# Substitutions in a nanobody against a thioredoxin-like fold protein

The starting design is a 113-residue nanobody (VHH), modelled against a thioredoxin-like fold domain-containing protein from unclassified Deltaproteobacteria.

Target sequence: MSIEIIILTAPGCTTCGQAKATVQKVVEQGRQEFPGLSYRTVDVAESPEIGTQYGVLSTPAIIINDTLAFRGVPKEKALIKKLESLCM

Starting nanobody: QVQLQESGGGLVQPGGSLRLSCAASGTDDFDGLLGWYRQAPGKERELVASITSSGRTRYAESVEGRFTISRDNVKNTLYLQMNSLKPEDTAMYYCRDFYTNSWGQGTQVTVSS

A model of the two together, with the target as the first chain:
Amino acid sequence: MSIEIIILTAPGCTTCGQAKATVQKVVEQGRQEFPGLSYRTVDVAESPEIGTQYGVLSTPAIIINDTLAFRGVPKEKALIKKLESLCM
Amino acid sequence: QVQLQESGGGLVQPGGSLRLSCAASGTDDFDGLLGWYRQAPGKERELVASITSSGRTRYAESVEGRFTISRDNVKNTLYLQMNSLKPEDTAMYYCRDFYTNSWGQGTQVTVSS
């Protein structure tokens, strides 16, 4: 089971660092429970097709398993619950 | 404040059985993603078994078929039934509530003839 979290960012996004930090923490703490879990950051200004693909007009946004999971900075517990529901 | 307390460890001969319990206090919420972990001296803590909020279970390959995780949501207690124990199962066993990132203090299991 391989799961990728995509963090959509943009220049001038003041909360995108917080979103990345939250995702990073959950990925590191959950490596054994969510085997194959990884994440990457995509700047929508450099790759606008991904924003269009998922209907994302503001950042940060969190894509998990081809699904727009969060708009804005996710809460840590909510992110964990979402991963459980999608991946287990 | 969630507090987790493991019990049921001890010294057992190879082939024997033990049942570990993990009692939660300080919470209305012990119904999420839970797990048992173990750590032998000089090794990293490893996931042994997990149970999801919906009741789905997963086991480390080394224990599958021998260990069973279960949960009693009324008693807020997580269990690990350990059968056909081997010396390689010797470790400190920990209970974890993943939603709160809470750990118990651990209970020692020693399998030795």

Every structure and outcome here comes from prediction, with nothing measured. Residues are numbered sequentially along each chain, not by an antibody scheme.

The nanobody sits across two neighbouring patches of the target. Around the target's Gln29, Gln32 and Glu33, it places the framework residues Tyr37, Arg45 and Leu47, along with Arg58 from the CDR2 loop and Arg96 and Phe98 from CDR3. The other patch runs along a target helix from Lys77 past Glu84 to Met88, just beyond its end. There the binder's Tyr99 lies against the helix, Ser53 hydrogen-bonds to Glu84, and Leu33, Thr52 and Arg56 gather around Met88.

Each variant is made from, and compared with, the best design so far, called the working design.

## The polar contacts of CDR2

Q: Does changing serine 53 to arginine weaken the predicted interaction with the target?

A: Yes, it weakens it greatly. Ser53 hydrogen-bonds to the target's Glu84 through both its backbone and its hydroxyl. Arginine could in principle pair with that glutamate, but it cannot be placed reliably in the model. A close fit may matter more here than opposite charge.

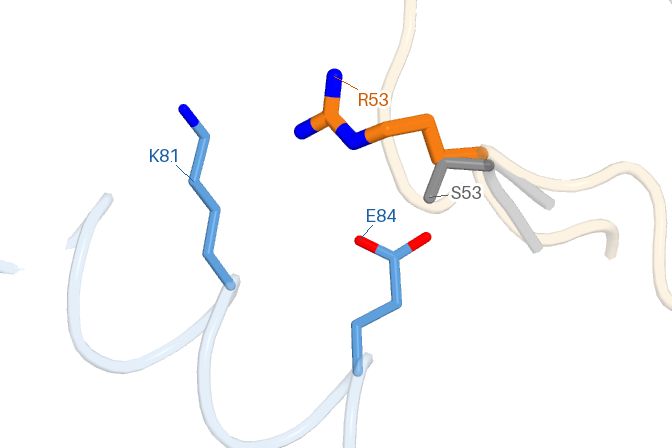
Serine 53 to arginine beside the target's Lys81 and Glu84, with the old side chain in gray, the new one in orange and target residues in blue. The close-ups each come from a single predicted structure, whose polar contacts are dashed; some don't hold up in repeat predictions, and the text doesn't count them.

Q: Does changing arginine 58 to lysine reduce predicted binding?

A: No, predicted binding holds, though without a gain the working design keeps Arg58. The arginine hydrogen-bonds to the backbone of the target's Glu33, whereas lysine only grazes Gln32, Glu33 and Pro35. That bond appears to contribute little.

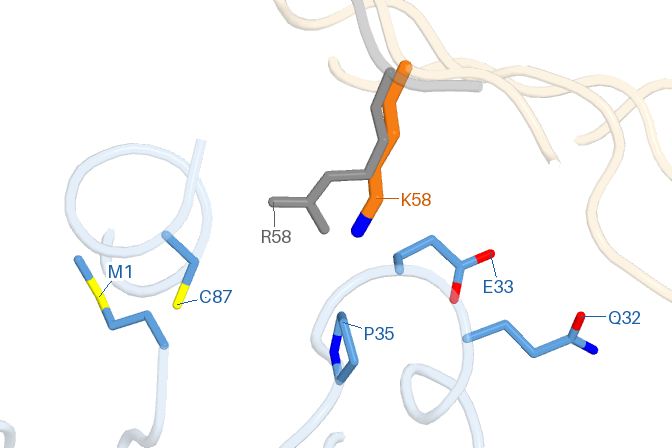
Arginine 58 to lysine, with target residues including Gln32, Glu33 and Pro35.

Q: Is the serine 53 to tyrosine variant predicted to bind more tightly than the working design?

A: No; its predicted binding is far weaker. Tyrosine keeps a hydroxyl but carries it at the end of a large ring, and it finds no dependable position. It probably cannot reproduce serine's short reach to the target's Glu84.

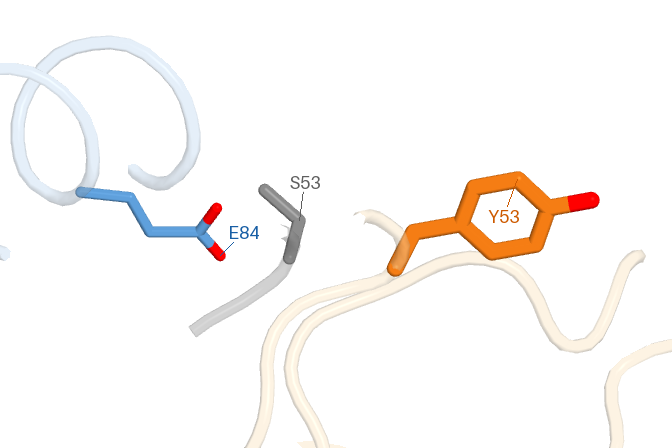
Serine 53 to tyrosine beside the target's Glu84.

Q: How does the serine 53 to lysine substitution alter the interaction?

A: The computed interaction is sharply diminished. The model offers no trustworthy arrangement to replace serine's bonds with the target's Glu84. Arginine, tyrosine and lysine are all much larger than serine, which suggests that size is their shared problem.

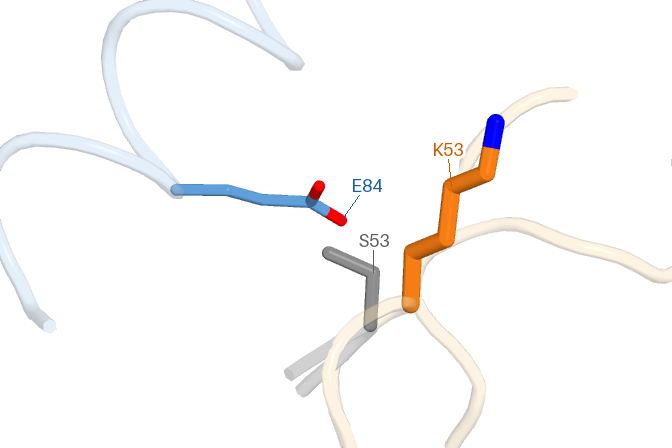
Serine 53 to lysine beside the target's Glu84.

## CDR3 against the target helix

Q: Does changing tyrosine 99 to threonine weaken the modelled interaction?

A: Yes, it weakens it. Tyr99 rests against the target's Lys77, Ile80, Lys81 and Glu84, and hydrogen-bonds to Glu84. Threonine's placement is uncertain, but it is probably too short to cover that stretch of helix and reach the glutamate.

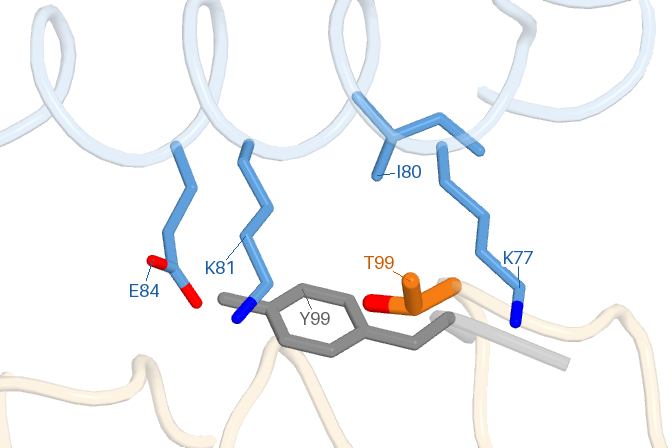
Tyrosine 99 to threonine, with the target's Lys77, Ile80, Lys81 and Glu84.

Q: Does changing tyrosine 99 to aspartate reduce predicted binding?

A: Yes, it reduces it. An acid might seem suited to the target's Lys77 and Lys81, but no reliable pairing emerges. Like threonine, aspartate lacks the ring and its reach, and it may also be repelled by Glu84.

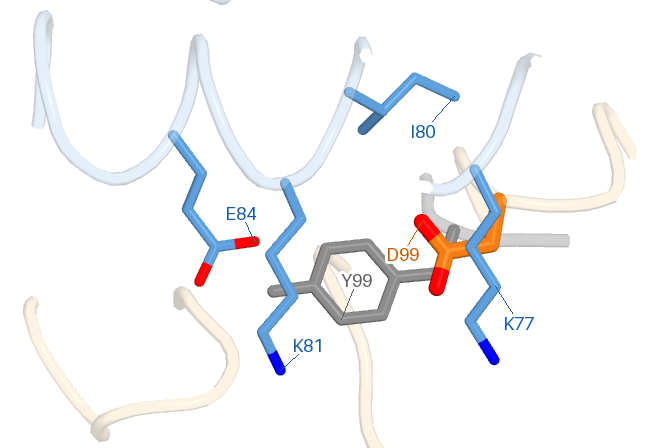
Tyrosine 99 to aspartate, with the target's Lys77, Ile80, Lys81 and Glu84.

## Around the target's Met88

Q: Is the threonine 52 to valine variant expected to bind more tightly than the working design?

A: No; binding is predicted to be weaker. Thr52, in CDR2, lies against the target's Met88. Valine has nearly the same shape, with a methyl in place of the hydroxyl, but its position is too uncertain for contacts to explain the loss.

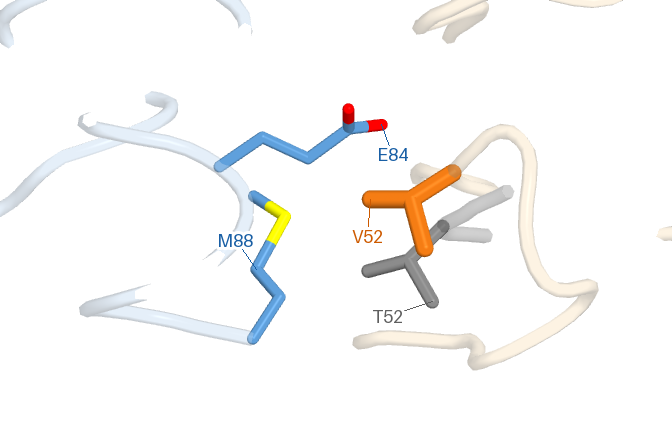
Threonine 52 to valine near the target's Glu84 and Met88.

Q: What does the serine 50 to arginine substitution do to the interaction?

A: The predicted interaction is diminished. Ser50, also in CDR2, only brushes the target's Met88, while arginine presses against Glu33. Meanwhile the binder's Leu33 trades Met88 for the target's Phe34, Thr52 loses Met88 as well, and Arg58 loses its bond to the Glu33 backbone. The long, charged side chain seems to make its contact at its neighbours' expense.

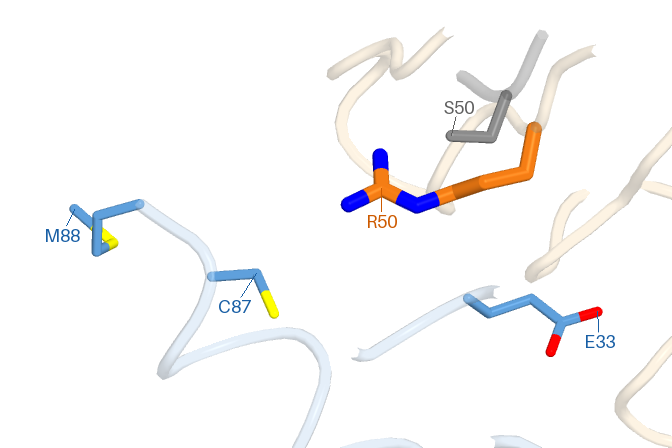
Serine 50 to arginine, with the target's Glu33, Cys87 and Met88.

Q: Does changing threonine 52 to isoleucine weaken the computed interaction?

A: Yes, it weakens it. Isoleucine touches the target's Glu84 as well as Met88, and the binder's Leu33 gains contact with Glu33. However, Ser53 loses its hydrogen bonds to Glu84, and Tyr99 comes away from the target's Lys81. The added packing probably does not repay those losses.

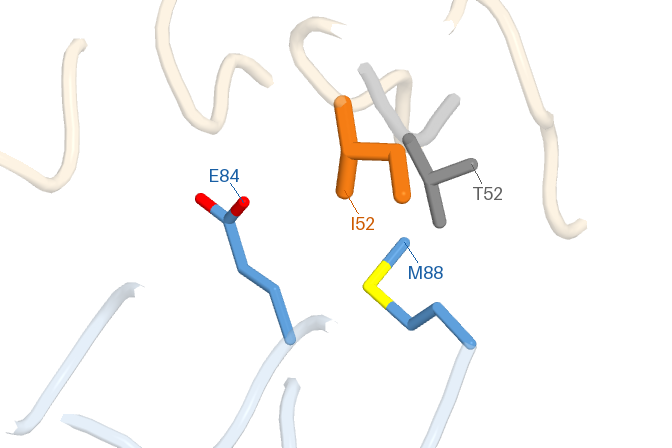
Threonine 52 to isoleucine near the target's Glu84 and Met88.

Q: Does changing the binder's leucine 33 to arginine reduce predicted binding?

A: Yes, by a large margin. This CDR1 leucine makes a nonpolar contact with the target's Met88, and arginine has no well-defined position in its place. Although target glutamates lie nearby, a long, charged side chain is likely a poor fit beside the methionine.

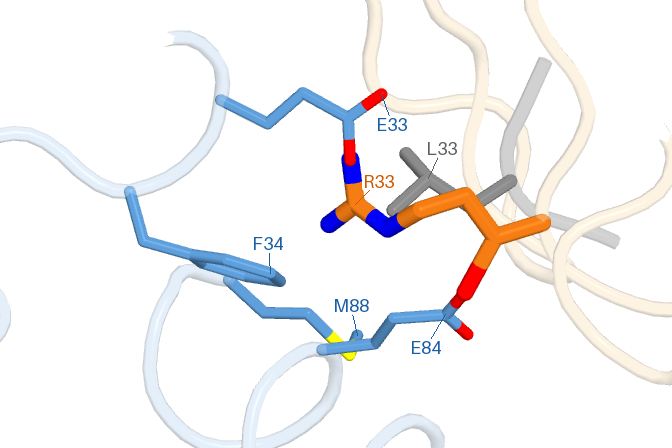
Leucine 33 to arginine, with the target's Glu33, Phe34, Glu84 and Met88.

Q: Does the serine 50 to leucine variant bind more tightly than the working design in the model?

A: Yes, it is predicted to bind more tightly, and Leu50 enters the working design. Where serine hardly reaches the target's Met88, leucine rests against both Met88 and Glu33. The only contact lost is the packing of the binder's Tyr99 against Glu84. Leucine appears to fill spare room without the wider disturbance that arginine causes.

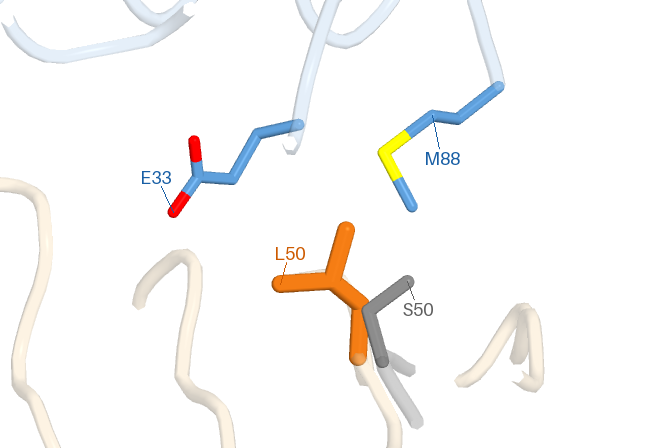
Serine 50 to leucine, with the target's Glu33 and Met88.

Q: How does the arginine 56 to valine substitution alter the interaction?

A: It leaves the predicted interaction about the same, and Arg56 stays. This CDR2 arginine lies along the target's Met88 and hydrogen-bonds to its backbone, while valine makes only glancing contact. As at position 58, a hydrogen bond seen in a model can apparently be given up at little cost.

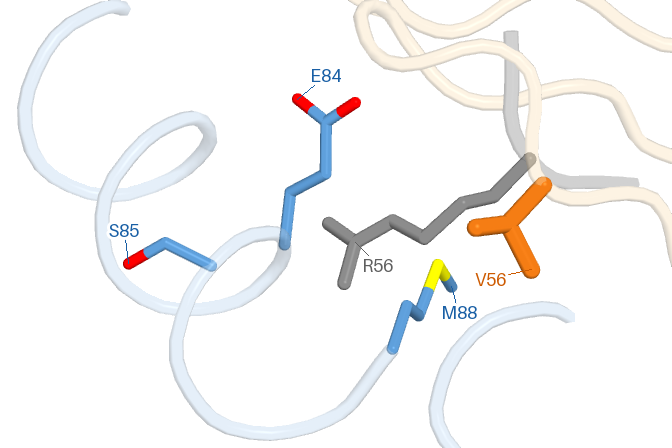
Arginine 56 to valine, with the target's Glu84, Ser85 and Met88.

Q: Does changing threonine 52 to leucine weaken the modelled interaction?

A: No, it is essentially unaffected, and the substitution is not carried forward. With Leu50 present, Thr52 contacts the target's Glu84 and Met88. Leucine does the same, though the binder's Leu33 and Leu50 lose touch with Met88. It may be easier to accommodate than valine or isoleucine because it branches farther from the backbone, but those variants had Ser50, so the comparison is imperfect.

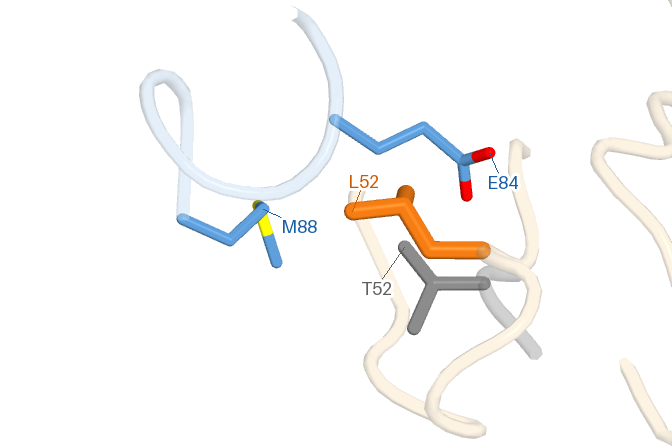
Threonine 52 to leucine near the target's Glu84 and Met88.

## The loops facing the target's Glu33 and Glu84

Q: Does changing arginine 96 to leucine reduce predicted binding?

A: Yes, it reduces it. Arg96, in CDR3, forms a salt bridge with the target's Glu33 and a hydrogen bond to the backbone of Gln29. Leucine's side chain can make neither and only skims Glu33, which probably accounts for the decline.

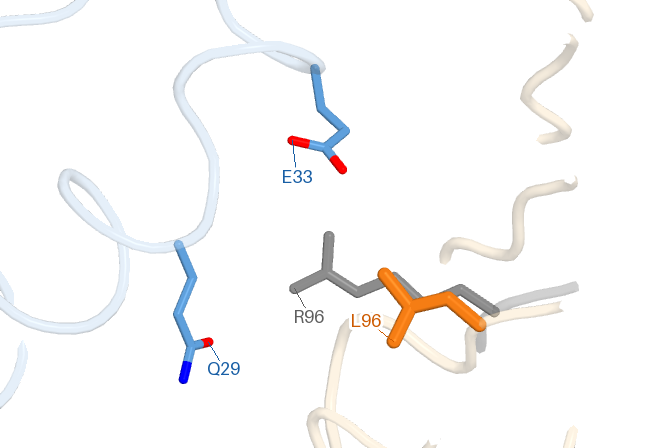
Arginine 96 to leucine, with the target's Gln29 and Glu33.

Q: Is the threonine 52 to serine variant predicted to bind more tightly than the working design?

A: Yes, it is, and Ser52 joins Leu50 in the working design. Serine keeps threonine's contacts with the target's Glu84 and Met88, and the binder's Tyr99 regains its packing against Glu84. Removing a methyl while keeping the hydroxyl may relieve crowding. That reading fits the lack of any gain from valine, isoleucine or leucine, all nonpolar and bulkier than serine.

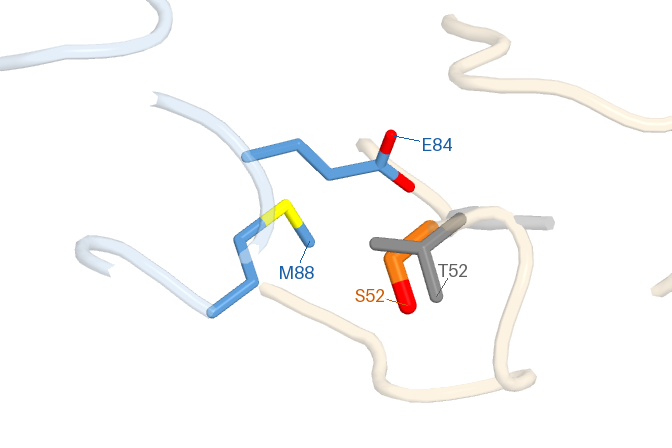
Threonine 52 to serine near the target's Glu84 and Met88.

Q: What does the phenylalanine 98 to leucine substitution do to the interaction?

A: The computed interaction is enhanced, and Leu98 is carried forward. Phe98 touches the target's Gln29, Gly30, Glu33, Phe34 and Ile80. Leucine keeps only the Glu33 contact, but the binder's Asn101 gains a hydrogen bond to Gln29. The smaller side chain may let CDR3 settle more comfortably, though with so much packing lost, the contacts only partly explain the result.

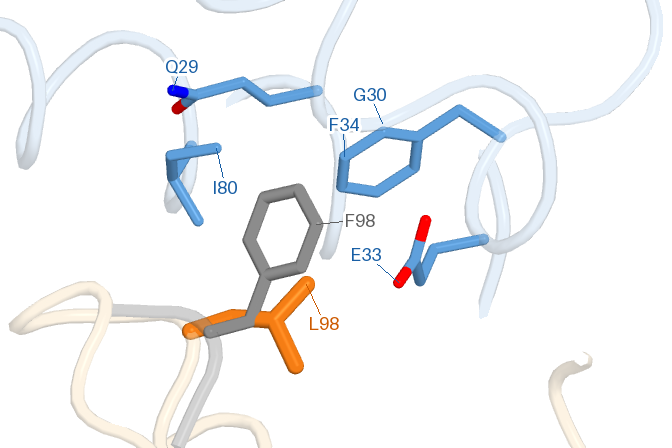
Phenylalanine 98 to leucine, with the target's Gln29, Gly30, Glu33, Phe34 and Ile80.

Q: Does changing tyrosine 99 to isoleucine weaken the predicted interaction?

A: Yes, severely. Isoleucine still lies against the target's Lys77, Ile80 and Lys81, but it neither touches Glu84 nor hydrogen-bonds to it. Together with the threonine and aspartate variants, this suggests that reaching Glu84 is a major part of tyrosine's value.

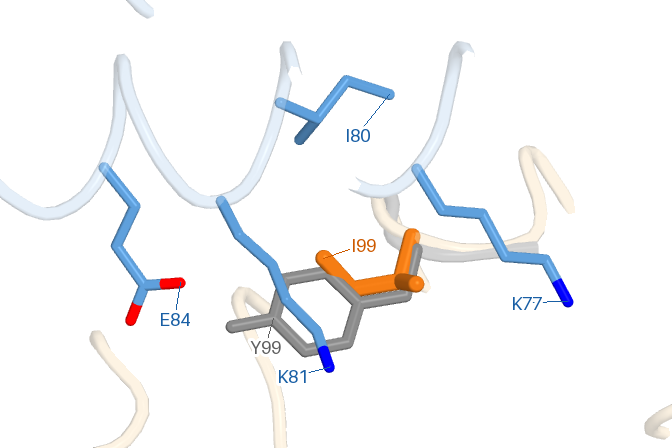
Tyrosine 99 to isoleucine, with the target's Lys77, Ile80, Lys81 and Glu84.

Q: Does changing arginine 96 to threonine reduce predicted binding?

A: Yes, it reduces it greatly. Threonine makes no lasting contact with the target, so the salt bridge to Glu33 and the bond to the Gln29 backbone disappear. The binder's Asn101 also loses its bond to Gln29. Since neither leucine nor threonine can stand in, arginine's length and charge both seem likely to matter.

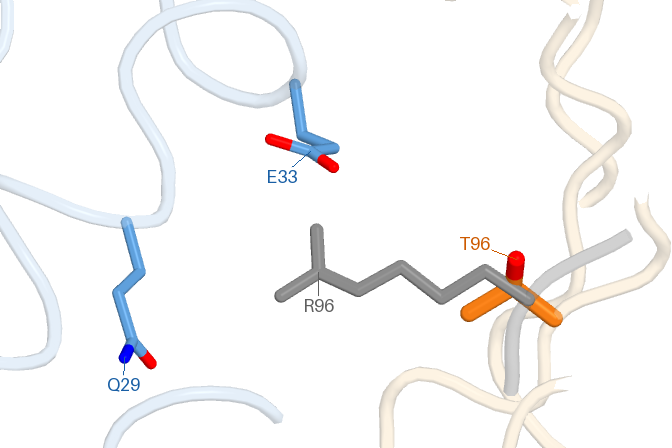
Arginine 96 to threonine, with the target's Gln29 and Glu33.

## The whole interface

The best design overall combines serine 50 to leucine, threonine 52 to serine and phenylalanine 98 to leucine. Its predicted binding is far better than that of the starting design, and its interface is modelled with confidence.

Final nanobody: QVQLQESGGGLVQPGGSLRLSCAASGTDDFDGLLGWYRQAPGKERELVALISSSGRTRYAESVEGRFTISRDNVKNTLYLQMNSLKPEDTAMYYCRDLYTNSWGQGTQVTVSS

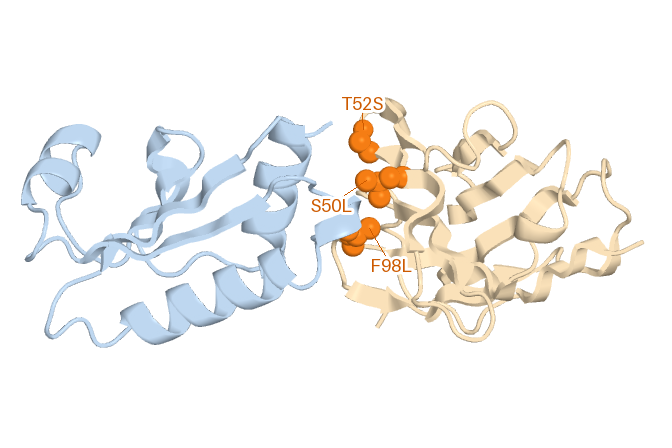
The whole final complex, with the target in pale blue, the binder in pale orange and the side chains that differ from the start as orange spheres.

The predictions favor a binder that engages the target's Glu33 and Glu84 with well-placed polar groups. For Glu33, that means a long, positively charged arginine at binder position 96, alongside the framework contacts of Tyr37, Arg45 and Leu47 with Gln32 and Glu33, which no variant tests. For Glu84, it means a small serine at 53 and a tyrosine at 99, whose ring covers the helix while its hydroxyl can reach the glutamate.

Between these anchors, the predictions favor side chains of modest size: leucines at 33 and 50 against the target's Met88, serine at 52, and leucine over phenylalanine at 98. Positions 56 and 58 look more forgiving, each on the evidence of a single substitution.

They disfavor bulky residues at 53, valine or isoleucine at 52, and shorter replacements for Arg96 or Tyr99. They also give no support to adding positive charge simply because glutamates are near, since arginine at 33, 50 or 53 and lysine at 53 all lower predicted binding.